# Side-chain choices for a nanobody against a RelE/ParE family toxin

The starting design is a nanobody that lays its three CDR loops against a type II toxin-antitoxin toxin of the RelE/ParE family, from Lactobacillales. Every structure and binding change described here is a computer prediction, not an experimental observation.

Target sequence: MTSNEEKNLTFLYPPAFDKEWKKCGLTQSDKEEMESLLSHFNQQENHIGRPYLGDTIQKTGGAIKLRFSPESSKKGKSGSYRIIYFIALENTYAFLDVYPKSAKESLTDRDKKEIKQFITDFKKITKKGAN

Starting nanobody: QVKLEESGGGSVQTGGSLRLTCAASGRTRYLLAMGWFRQAPGKEREFVSGIELSSGNTGYADSVKGRFTISRDNAKNTVDLQMNSLKPEDTAIYYCAASITLDDLSSASMYLYWGQGTQVTVSS

Folding the sequences together gives this model.
């Protein structure tokens, strides 16, 4: 008997996210690194009072901003990235945006509204499937 | 928030071909899948074909396998349905649909956004 009952994590990558990932110069190896980081945190459970890695973005209905510095870009803060994502059903990670830290300080109100609508729609369709 | 517009429908004789295009506009950034459903008069809507936008993985109803081919162009936010060897039983309104999930390409309940449909008529 093992206590490692693997949660089968689902990572959803819209083509628009993959386009931005490539524009950032990030590779498949970097993506696997990000997935490992999220998976490792998820396996530790919420014992330190944080249910997910990153910071919740207000007015989005639950989007999370992750600060990501892959090993391939460890060159101070200029190689640092922001990943916007959402967790549904505890095991589904929907990736919404990625950009270098230098490109923007925060999401605009329009960005947040668009993300909020997406999250609302996502919750609606996934609850329909669960019922 | 997501608008889907179908084009390419029309009339063709048995054995002919048509190419349908669905163009997505609006909040397309988070789309994960697109597909085609059809509904003939007096019948229930049925799955025709679907495609996962990132991977390119496809699905087809048994009745169209080998005759229809779905493809996508992520740069244009379009999907096409190439319909060859058309039969009178392919006559229907064809609806484009789009999803923000990847559960089951063939399940209509997984598609949140729908086009208004385009008529395809196949005559003897």
């Amino acid at each position: 008997m093992t206590s490692n009952e693997e949660k089968n994590l689902t990572f959803l990558y819209p083509p628009a996210f993959d386009k931005e990932w490539k524009k950032c110069g990030l590779t498949q190896s970097d993506k696997e690194e990000m997935e490992s980081l999220l998976s490792h945190f998820n396996q530790q459970e919420n014992h330190i009072g944080r249910p997910y890695l990153g910071d919740t973005i207000q007015k989005t209905g639950g989007a999370i901003k992750l600060r990501f510095s892959p090993e391939s870009s460890k060159k101070g803060k200029s190689g640092s990235y922001r990943i916007i994502y959402f967790i549904a059903l505890e095991n589904t990670y929907a990736f919404l945006d990625v950009y270098p830290k230098s490109a923007k300080e925060s999401l605009t109100d329009r960005d947040k509204k668009e993300i909020k609508q997406f999250i609302t729609d996502f919750k609606k369709i996934t609850k329909k499937g669960a019922n | 928030q997501v608008k889907l517009e179908e084009s390419g429908g029309g009339s063709v004789q048995t054995g002919g071909s048509l190419r349908l295009t669905c163009a997505a506009s609006g909040r397309t950034r988070y789309l994960l899948a697109m597909g085609w459903f059809r509904q003939a008069p007096g019948k229930e809507r049925e799955f025709v074909s679907g495609i996962e936008l990132s991977s390119g993985n496809t699905g087809y109803a048994d009745s169209v396998k080998g005759r229809f081919t779905i493809s996508r162009d992520n740069a244009k936010n379009t999907v096409d349905l190439q319909m060859n060897s058309l039969k009178p039983e392919d006559t229907a309104i064809y609806y484009c649909a789009a999803s923000i999930t990847l559960d089951d390409l063939s399940s209509a309940s997984m598609y949140l956004y729908w086009g208004q449909g385009t008529q395809v008529t196949v005559s003897s």

Numbering runs sequentially along each chain and follows no antibody scheme. CDR1 spans much of the site: Arg27 reaches the target's C-terminal helical stretch, Arg29 pairs with target Asp97, Tyr30 lies against target Leu96 and Phe118, and Leu32 meets target Leu12 and Pro14. CDR2 sits by target Pro15 and Asp18. CDR3 covers target Phe118, Asp121 and Phe122 and extends to Leu12.

Each variant is compared with its parent, the best design up to that point. Substitutions are always in the nanobody.

## I100W

Ile100 in CDR3 rests on the target's helical Phe118, Asp121 and Phe122. How does tryptophan fare here?

It is predicted to be severely damaging, and the model cannot place the variant reliably. The rigid indole is probably too bulky for the space that isoleucine fills.

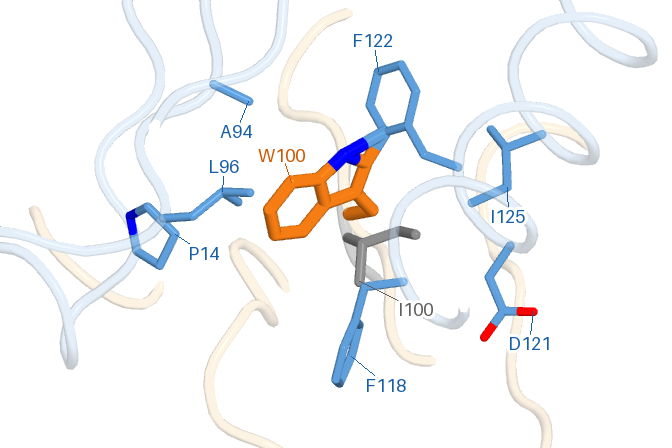
I100W near target Phe118, Asp121 and Phe122, with the old side chain in gray, the new one in orange and target residues in blue. Dashes in these pictures mark polar contacts in a single prediction; a bond that most other predictions lack is treated as absent in the text.

## S54Y

Ser54 in CDR2 hydrogen-bonds to target Asp18. What happens when tyrosine supplies the hydroxyl?

Binding is predicted to be greatly impaired, and no dependable binding mode emerges. Tyrosine holds its hydroxyl much farther from the backbone, so it likely overshoots the aspartate and crowds the site.

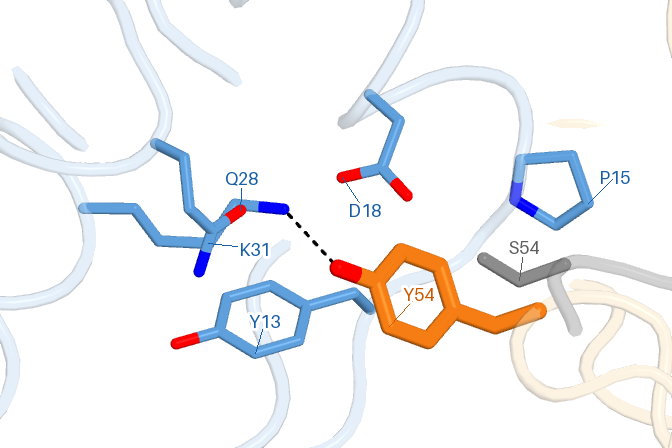
S54Y beside target Tyr13, Pro15 and Asp18.

## L112A

Leu112 in CDR3 lies against target Asp121. What follows from trimming it to alanine?

The substitution is predicted to be beneficial, and this variant becomes the parent. Ala112 touches target Ile125, while the nanobody's Leu32 picks up target Tyr13. A large hydrocarbon is a poor neighbour for a carboxylate, and removing it may let the loop settle more comfortably.

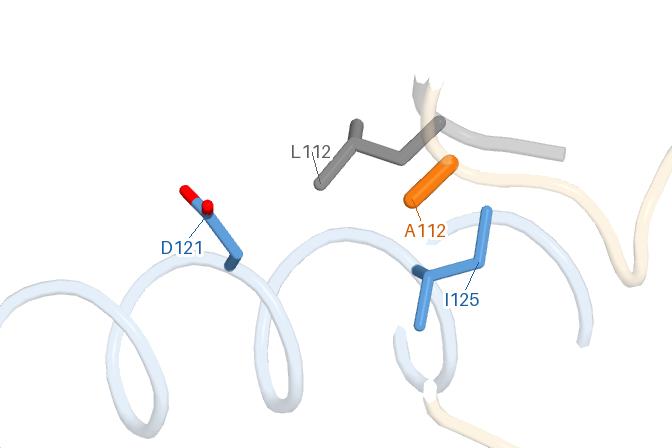
L112A with target Asp121 and Ile125.

## Y113L

Tyr113 in CDR3 both leans on target Asp121 and hydrogen-bonds to it. How does leucine compare?

It underperforms badly in silico. Leu113 makes no lasting contact with the target, and the nanobody's Arg27 and Ser54 lose some packing, although Ile100 gains target Ile125. Leucine is shorter and cannot donate a side-chain hydrogen bond, which likely explains the drop.

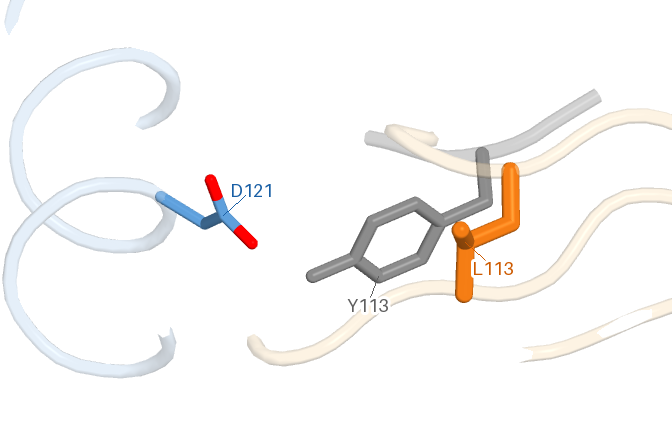
Y113L next to target Asp121.

## Y30Q and T101P

Tyr30 in CDR1 sits on target Leu96 and Phe118, and Thr101 in CDR3 on target Phe122. What do glutamine and proline do in their respective places?

Together they are predicted to be highly deleterious, leaving the docking uncertain. Glutamine gives up an aromatic face and proline constrains the backbone; either could be responsible.

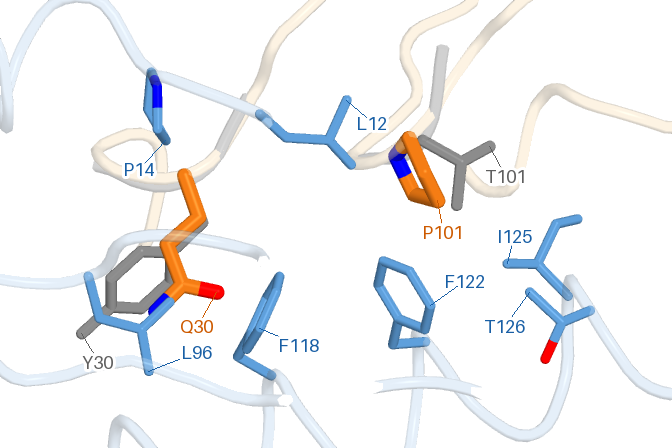
Y30Q and T101P, overlaid on the parent's pose, near target Leu96, Phe118 and Phe122.

## L31P and S54T

Leu31 in CDR1 only grazes target Pro14 and Pro15, while Ser54 now touches Pro15 as well as bonding to Asp18. What comes of proline at 31 with threonine at 54?

The pair is predicted to impair binding sharply, and the model settles on no clear arrangement. Proline may distort CDR1, or threonine's extra methyl may crowd the contact, but the effects cannot be separated.

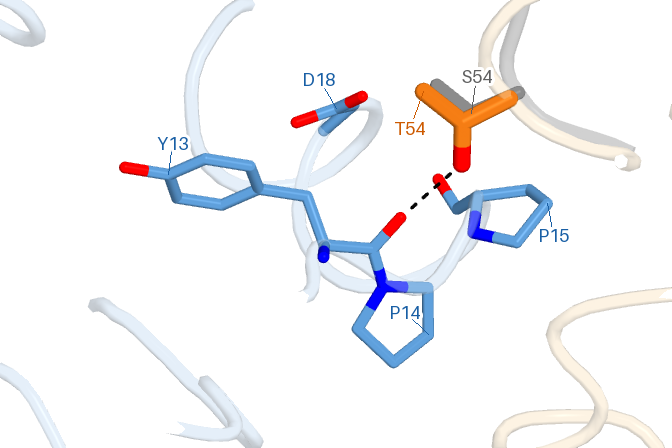
S54T with target Pro14, Pro15 and Asp18.

## R29K and L32A

In CDR1, Arg29 touches target Ala16 and forms a salt bridge with Asp97, while Leu32 covers target Leu12, Tyr13 and Pro14. How do lysine and alanine perform there?

This variant falls far below the parent in silico and has no trustworthy pose. Lysine keeps the charge but changes the bonding geometry, and alanine removes much of a hydrophobic contact. Either or both may matter.

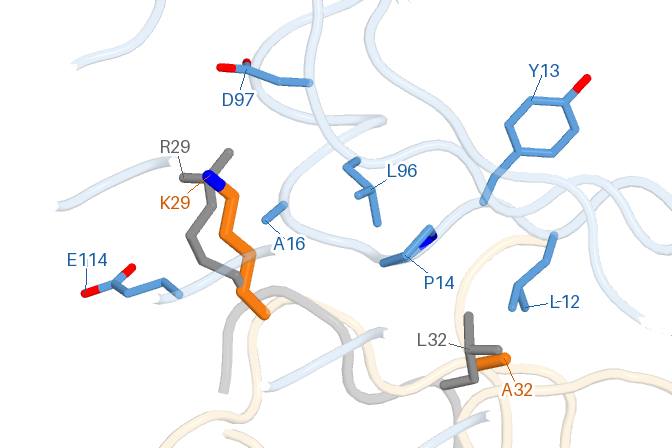
R29K and L32A near target Leu12, Pro14, Ala16 and Asp97.

## L32Y

Leu32 lies across target Leu12, Tyr13 and Pro14. What is the effect of tyrosine here?

It is predicted to be very damaging, with no well-defined complex. The spot lies close against a target strand and loop, and probably lacks room for a long, rigid ring.

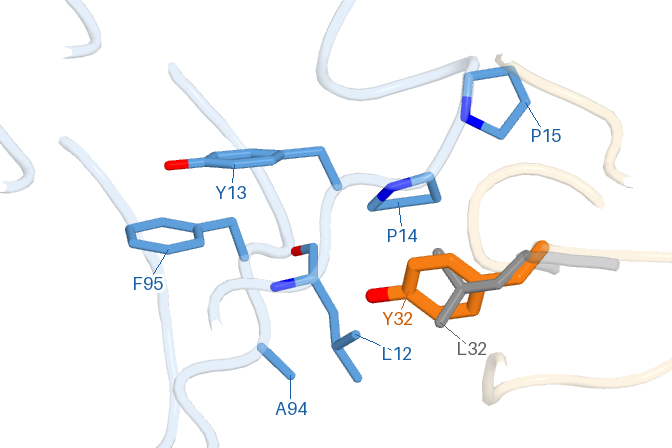
L32Y against target Leu12, Tyr13 and Pro14.

## R29N

Arg29 contacts target Ala16 and pairs with Asp97. What does the shorter, neutral asparagine change?

The substitution is predicted to be deleterious. Asn29 still touches Ala16, but the salt bridge is gone and the nanobody's Leu32 slips off target Tyr13. In this parent, arginine's reach and charge appear to help.

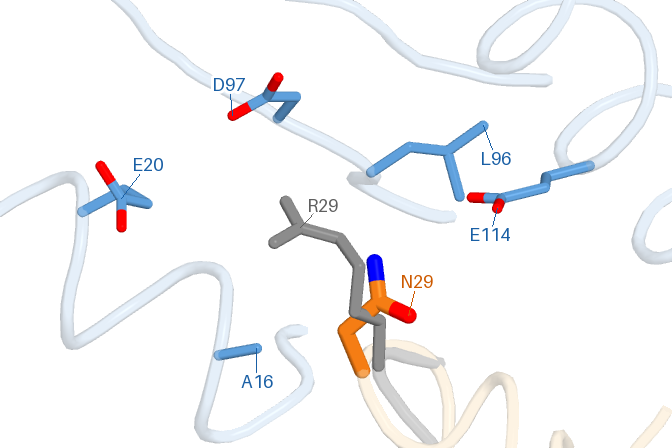
R29N near target Ala16 and Asp97.

## L102I

Leu102 in CDR3 rests against Leu12 on a target strand. How does its isomer do?

Isoleucine is predicted to impair binding. It only brushes Leu12, and a new contact between the nanobody's Ile100 and target Ile125 does not compensate. Branching nearer the backbone probably leaves less bulk where the target can use it.

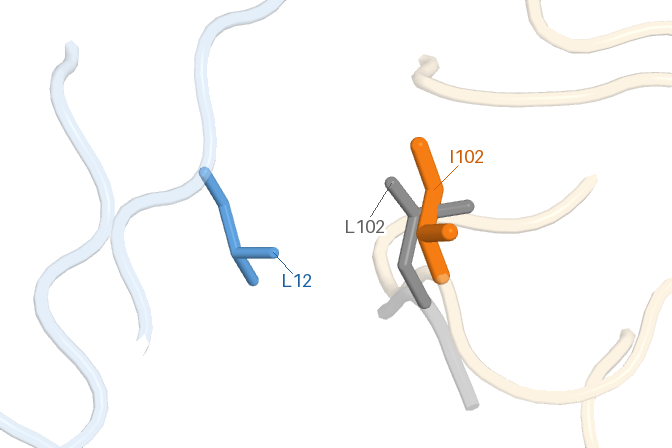
L102I facing target Leu12.

## R27M and L53I

In this parent, Arg27 in CDR1 runs along target Glu114 and Gln117, and Leu53 in CDR2 sits on target Pro15. What results from methionine at 27 and isoleucine at 53?

The combination is predicted to be strongly deleterious. Met27 keeps arginine's packing and adds target Phe118, and Ile53 stays on Pro15. Elsewhere, however, the nanobody's Arg29 loses its salt bridge, and Leu32 and Ser54 lose packing. The loops may have shifted, though neither substitution can be singled out.

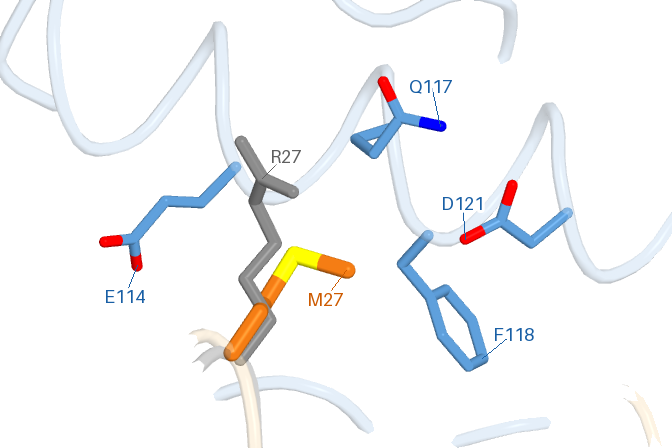
R27M alongside target Glu114, Gln117, Phe118 and Asp121.

## Y30H and L53V

Tyr30 contacts target Leu96 and Phe118, and Leu53 contacts target Pro15. What if they become histidine and valine?

The variant underperforms by a wide margin in silico, and its placement is unresolved. Both side chains shrink, so lost hydrophobic coverage is a plausible cause at either position.

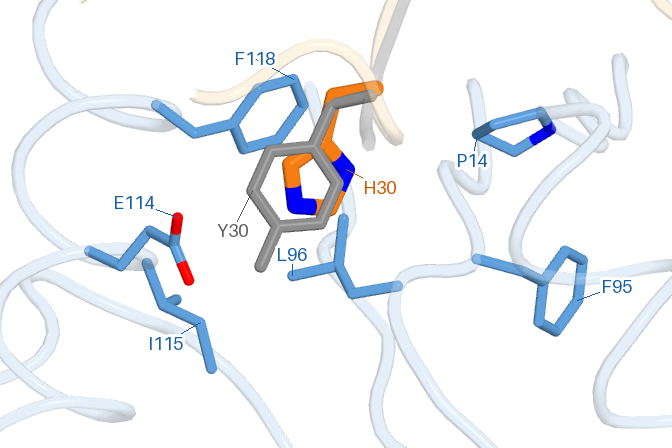
Y30H, overlaid on the parent's pose, among target Pro14, Leu96, Ile115 and Phe118.

## Y30W

Tyr30 sits between the target's strand residue Leu96 and helix residue Phe118. How does tryptophan fare here?

It is predicted to improve binding and is carried forward. Trp30 keeps both contacts, extends to target Pro14, Glu114 and Ile115, and hydrogen-bonds to the backbone of Leu96. The indole seems to fill a pocket that tyrosine only partly occupies, while bringing a donor to it.

The nanobody's Arg27 also gains target Phe118. Arg29 loses both Ala16 and its salt bridge to Asp97, so that pairing appears dispensable in this setting.

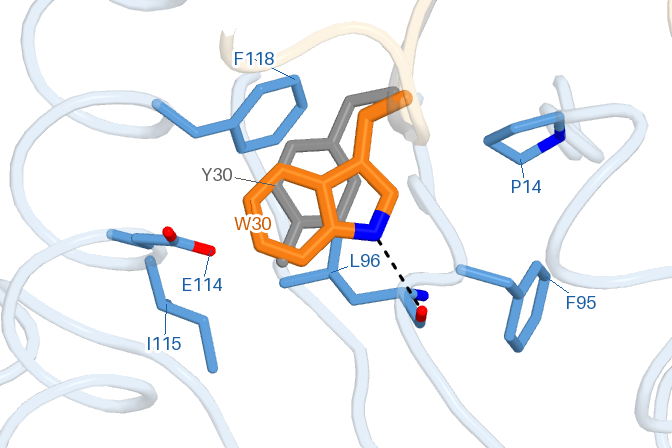
Y30W among target Pro14, Leu96, Glu114, Ile115 and Phe118.

## L32V

With Trp30 in place, Leu32 touches target Leu12 and Pro14. What does valine do?

It is predicted to be neutral, and the parent keeps leucine. Val32 holds Pro14 but not Leu12, and the nanobody's Arg27 and Ser54 each give up some packing. Given the earlier tyrosine result, a compact aliphatic group seems to suit this position.

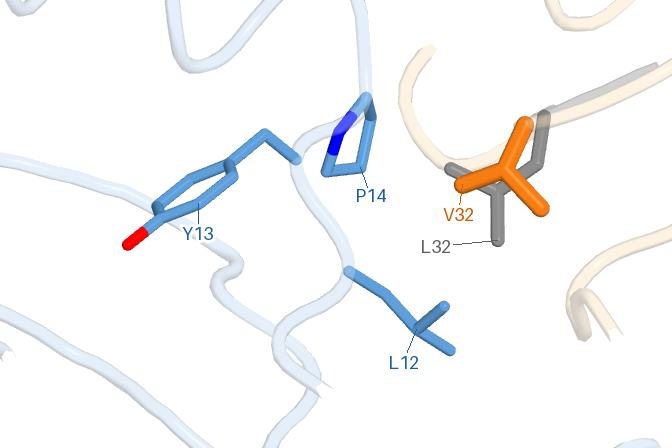
L32V near target Leu12, Tyr13 and Pro14.

## L53I

Leu53 rests on target Pro15. What does isoleucine do on its own in the current parent?

It is predicted to be damaging. Ile53 keeps Pro15, but the nanobody's Ser54 and framework Asn74 lose it, and the Ser54 bond to target Asp18 breaks. Branching beside the backbone may displace the neighbours, which could also have contributed in the paired variants with isoleucine or valine here.

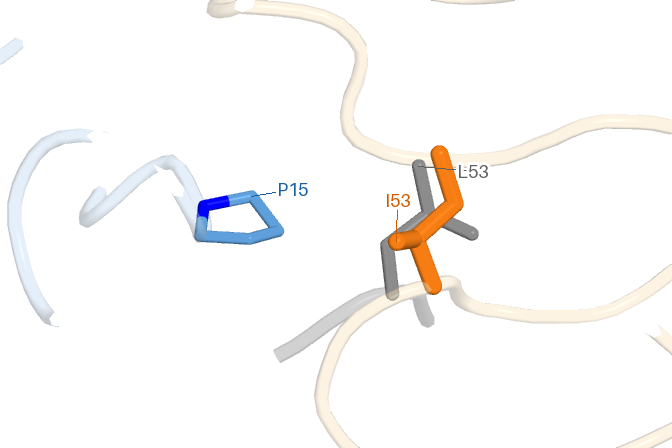
L53I against target Pro15.

## Y113L with Trp30 present

Tyr113 still packs against target Asp121 and hydrogen-bonds to it. How does leucine behave in this background?

It is again predicted to impair binding severely. Leu113 finds no stable partner, and the nanobody's Arg27 leaves target Phe118, although Arg29 regains its salt bridge to Asp97. The same result in two parents supports the value of tyrosine's bond to Asp121.

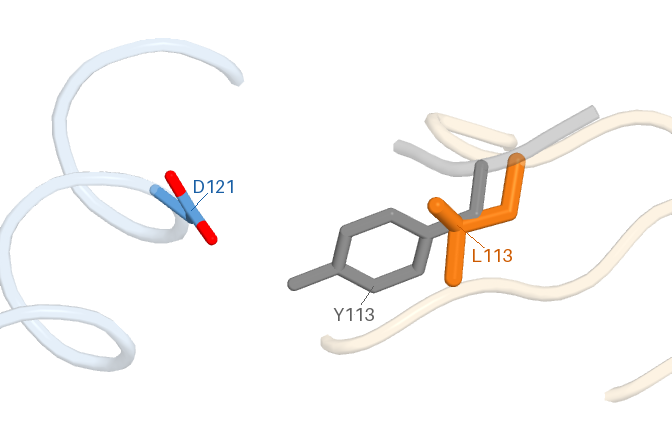
Y113L beside target Asp121.

## R27H

Arg27 now lies along target Glu114, Gln117 and Phe118 and forms a salt bridge with Asp121. How does histidine compare?

Histidine underperforms in silico. It touches only Glu114, and the nanobody's Tyr113 loses its packing on Asp121. Shorter and mostly uncharged, histidine probably cannot follow this acidic helix face as arginine does.

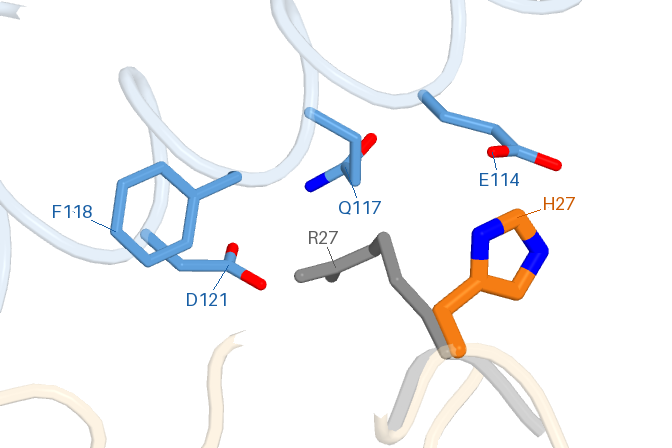
R27H with target Glu114, Gln117, Phe118 and Asp121.

## S54N and D103K

Ser54 touches target Pro15 and bonds to Asp18, while Asp103 in CDR3 has no consistent target contact. What do asparagine at 54 and lysine at 103 bring?

The pair is predicted to be advantageous, and both are kept. Asn54 retains serine's contacts and adds a hydrogen bond to the backbone of target Tyr13. Lys103 forms a salt bridge with Glu90 in a target loop. A compact amide and a charge reversal near an acid each make chemical sense, but their shares of the gain are unknown.

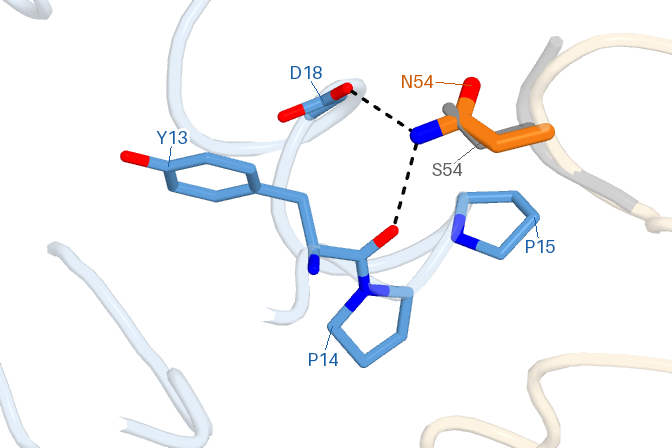
S54N with target Tyr13, Pro15 and Asp18.

## The resulting design

The best design overall carries Y30W, S54N, D103K and L112A. It far outperforms the start in silico, and its interface is modelled with confidence.

Final nanobody: QVKLEESGGGSVQTGGSLRLTCAASGRTRWLLAMGWFRQAPGKEREFVSGIELNSGNTGYADSVKGRFTISRDNAKNTVDLQMNSLKPEDTAIYYCAASITLKDLSSASMYAYWGQGTQVTVSS

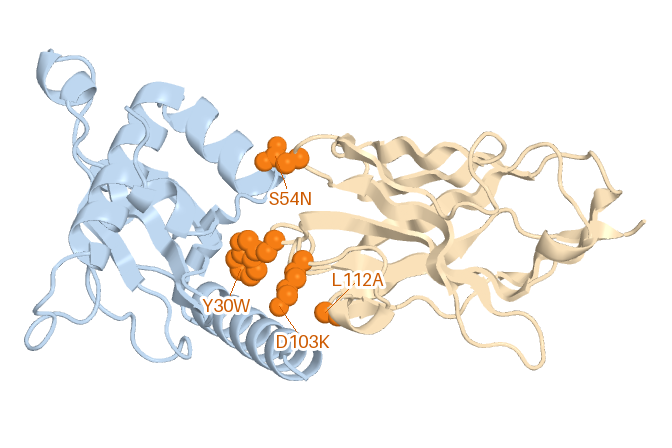
The whole final complex, with the target in pale blue, the nanobody in pale orange and side chains that differ from the start as orange spheres.

## What this target wants from a binder

The predictions favor a hydrophobic centre fitted closely to the target's shape. Tryptophan at nanobody position 30 fills the pocket among target Pro14, Leu96, Ile115 and Phe118, and isoleucine at 100 covers Phe118, Phe122 and Ile125. Leucine is preferred to isoleucine at 53, on target Pro15, and at 102, on target Leu12. Position 32 accepts leucine or valine.

Around that centre, the predictions favor partners for the target's acids. Asp121 is best served by the nanobody's Arg27 and Tyr113, with a small alanine nearby at 112. Asparagine at 54 suits target Asp18 and lysine at 103 suits target Glu90, though these two are supported only as a pair. Arginine at 29 helps before Trp30 arrives, but its salt bridge is absent from the final model.

The predictions argue against large aromatics at nanobody positions 32, 54 and 100, and against giving up the long polar side chains at 27 and 113. Prolines at 31 and 101, and smaller polar residues at 30, also warrant caution, although each appears only alongside another substitution.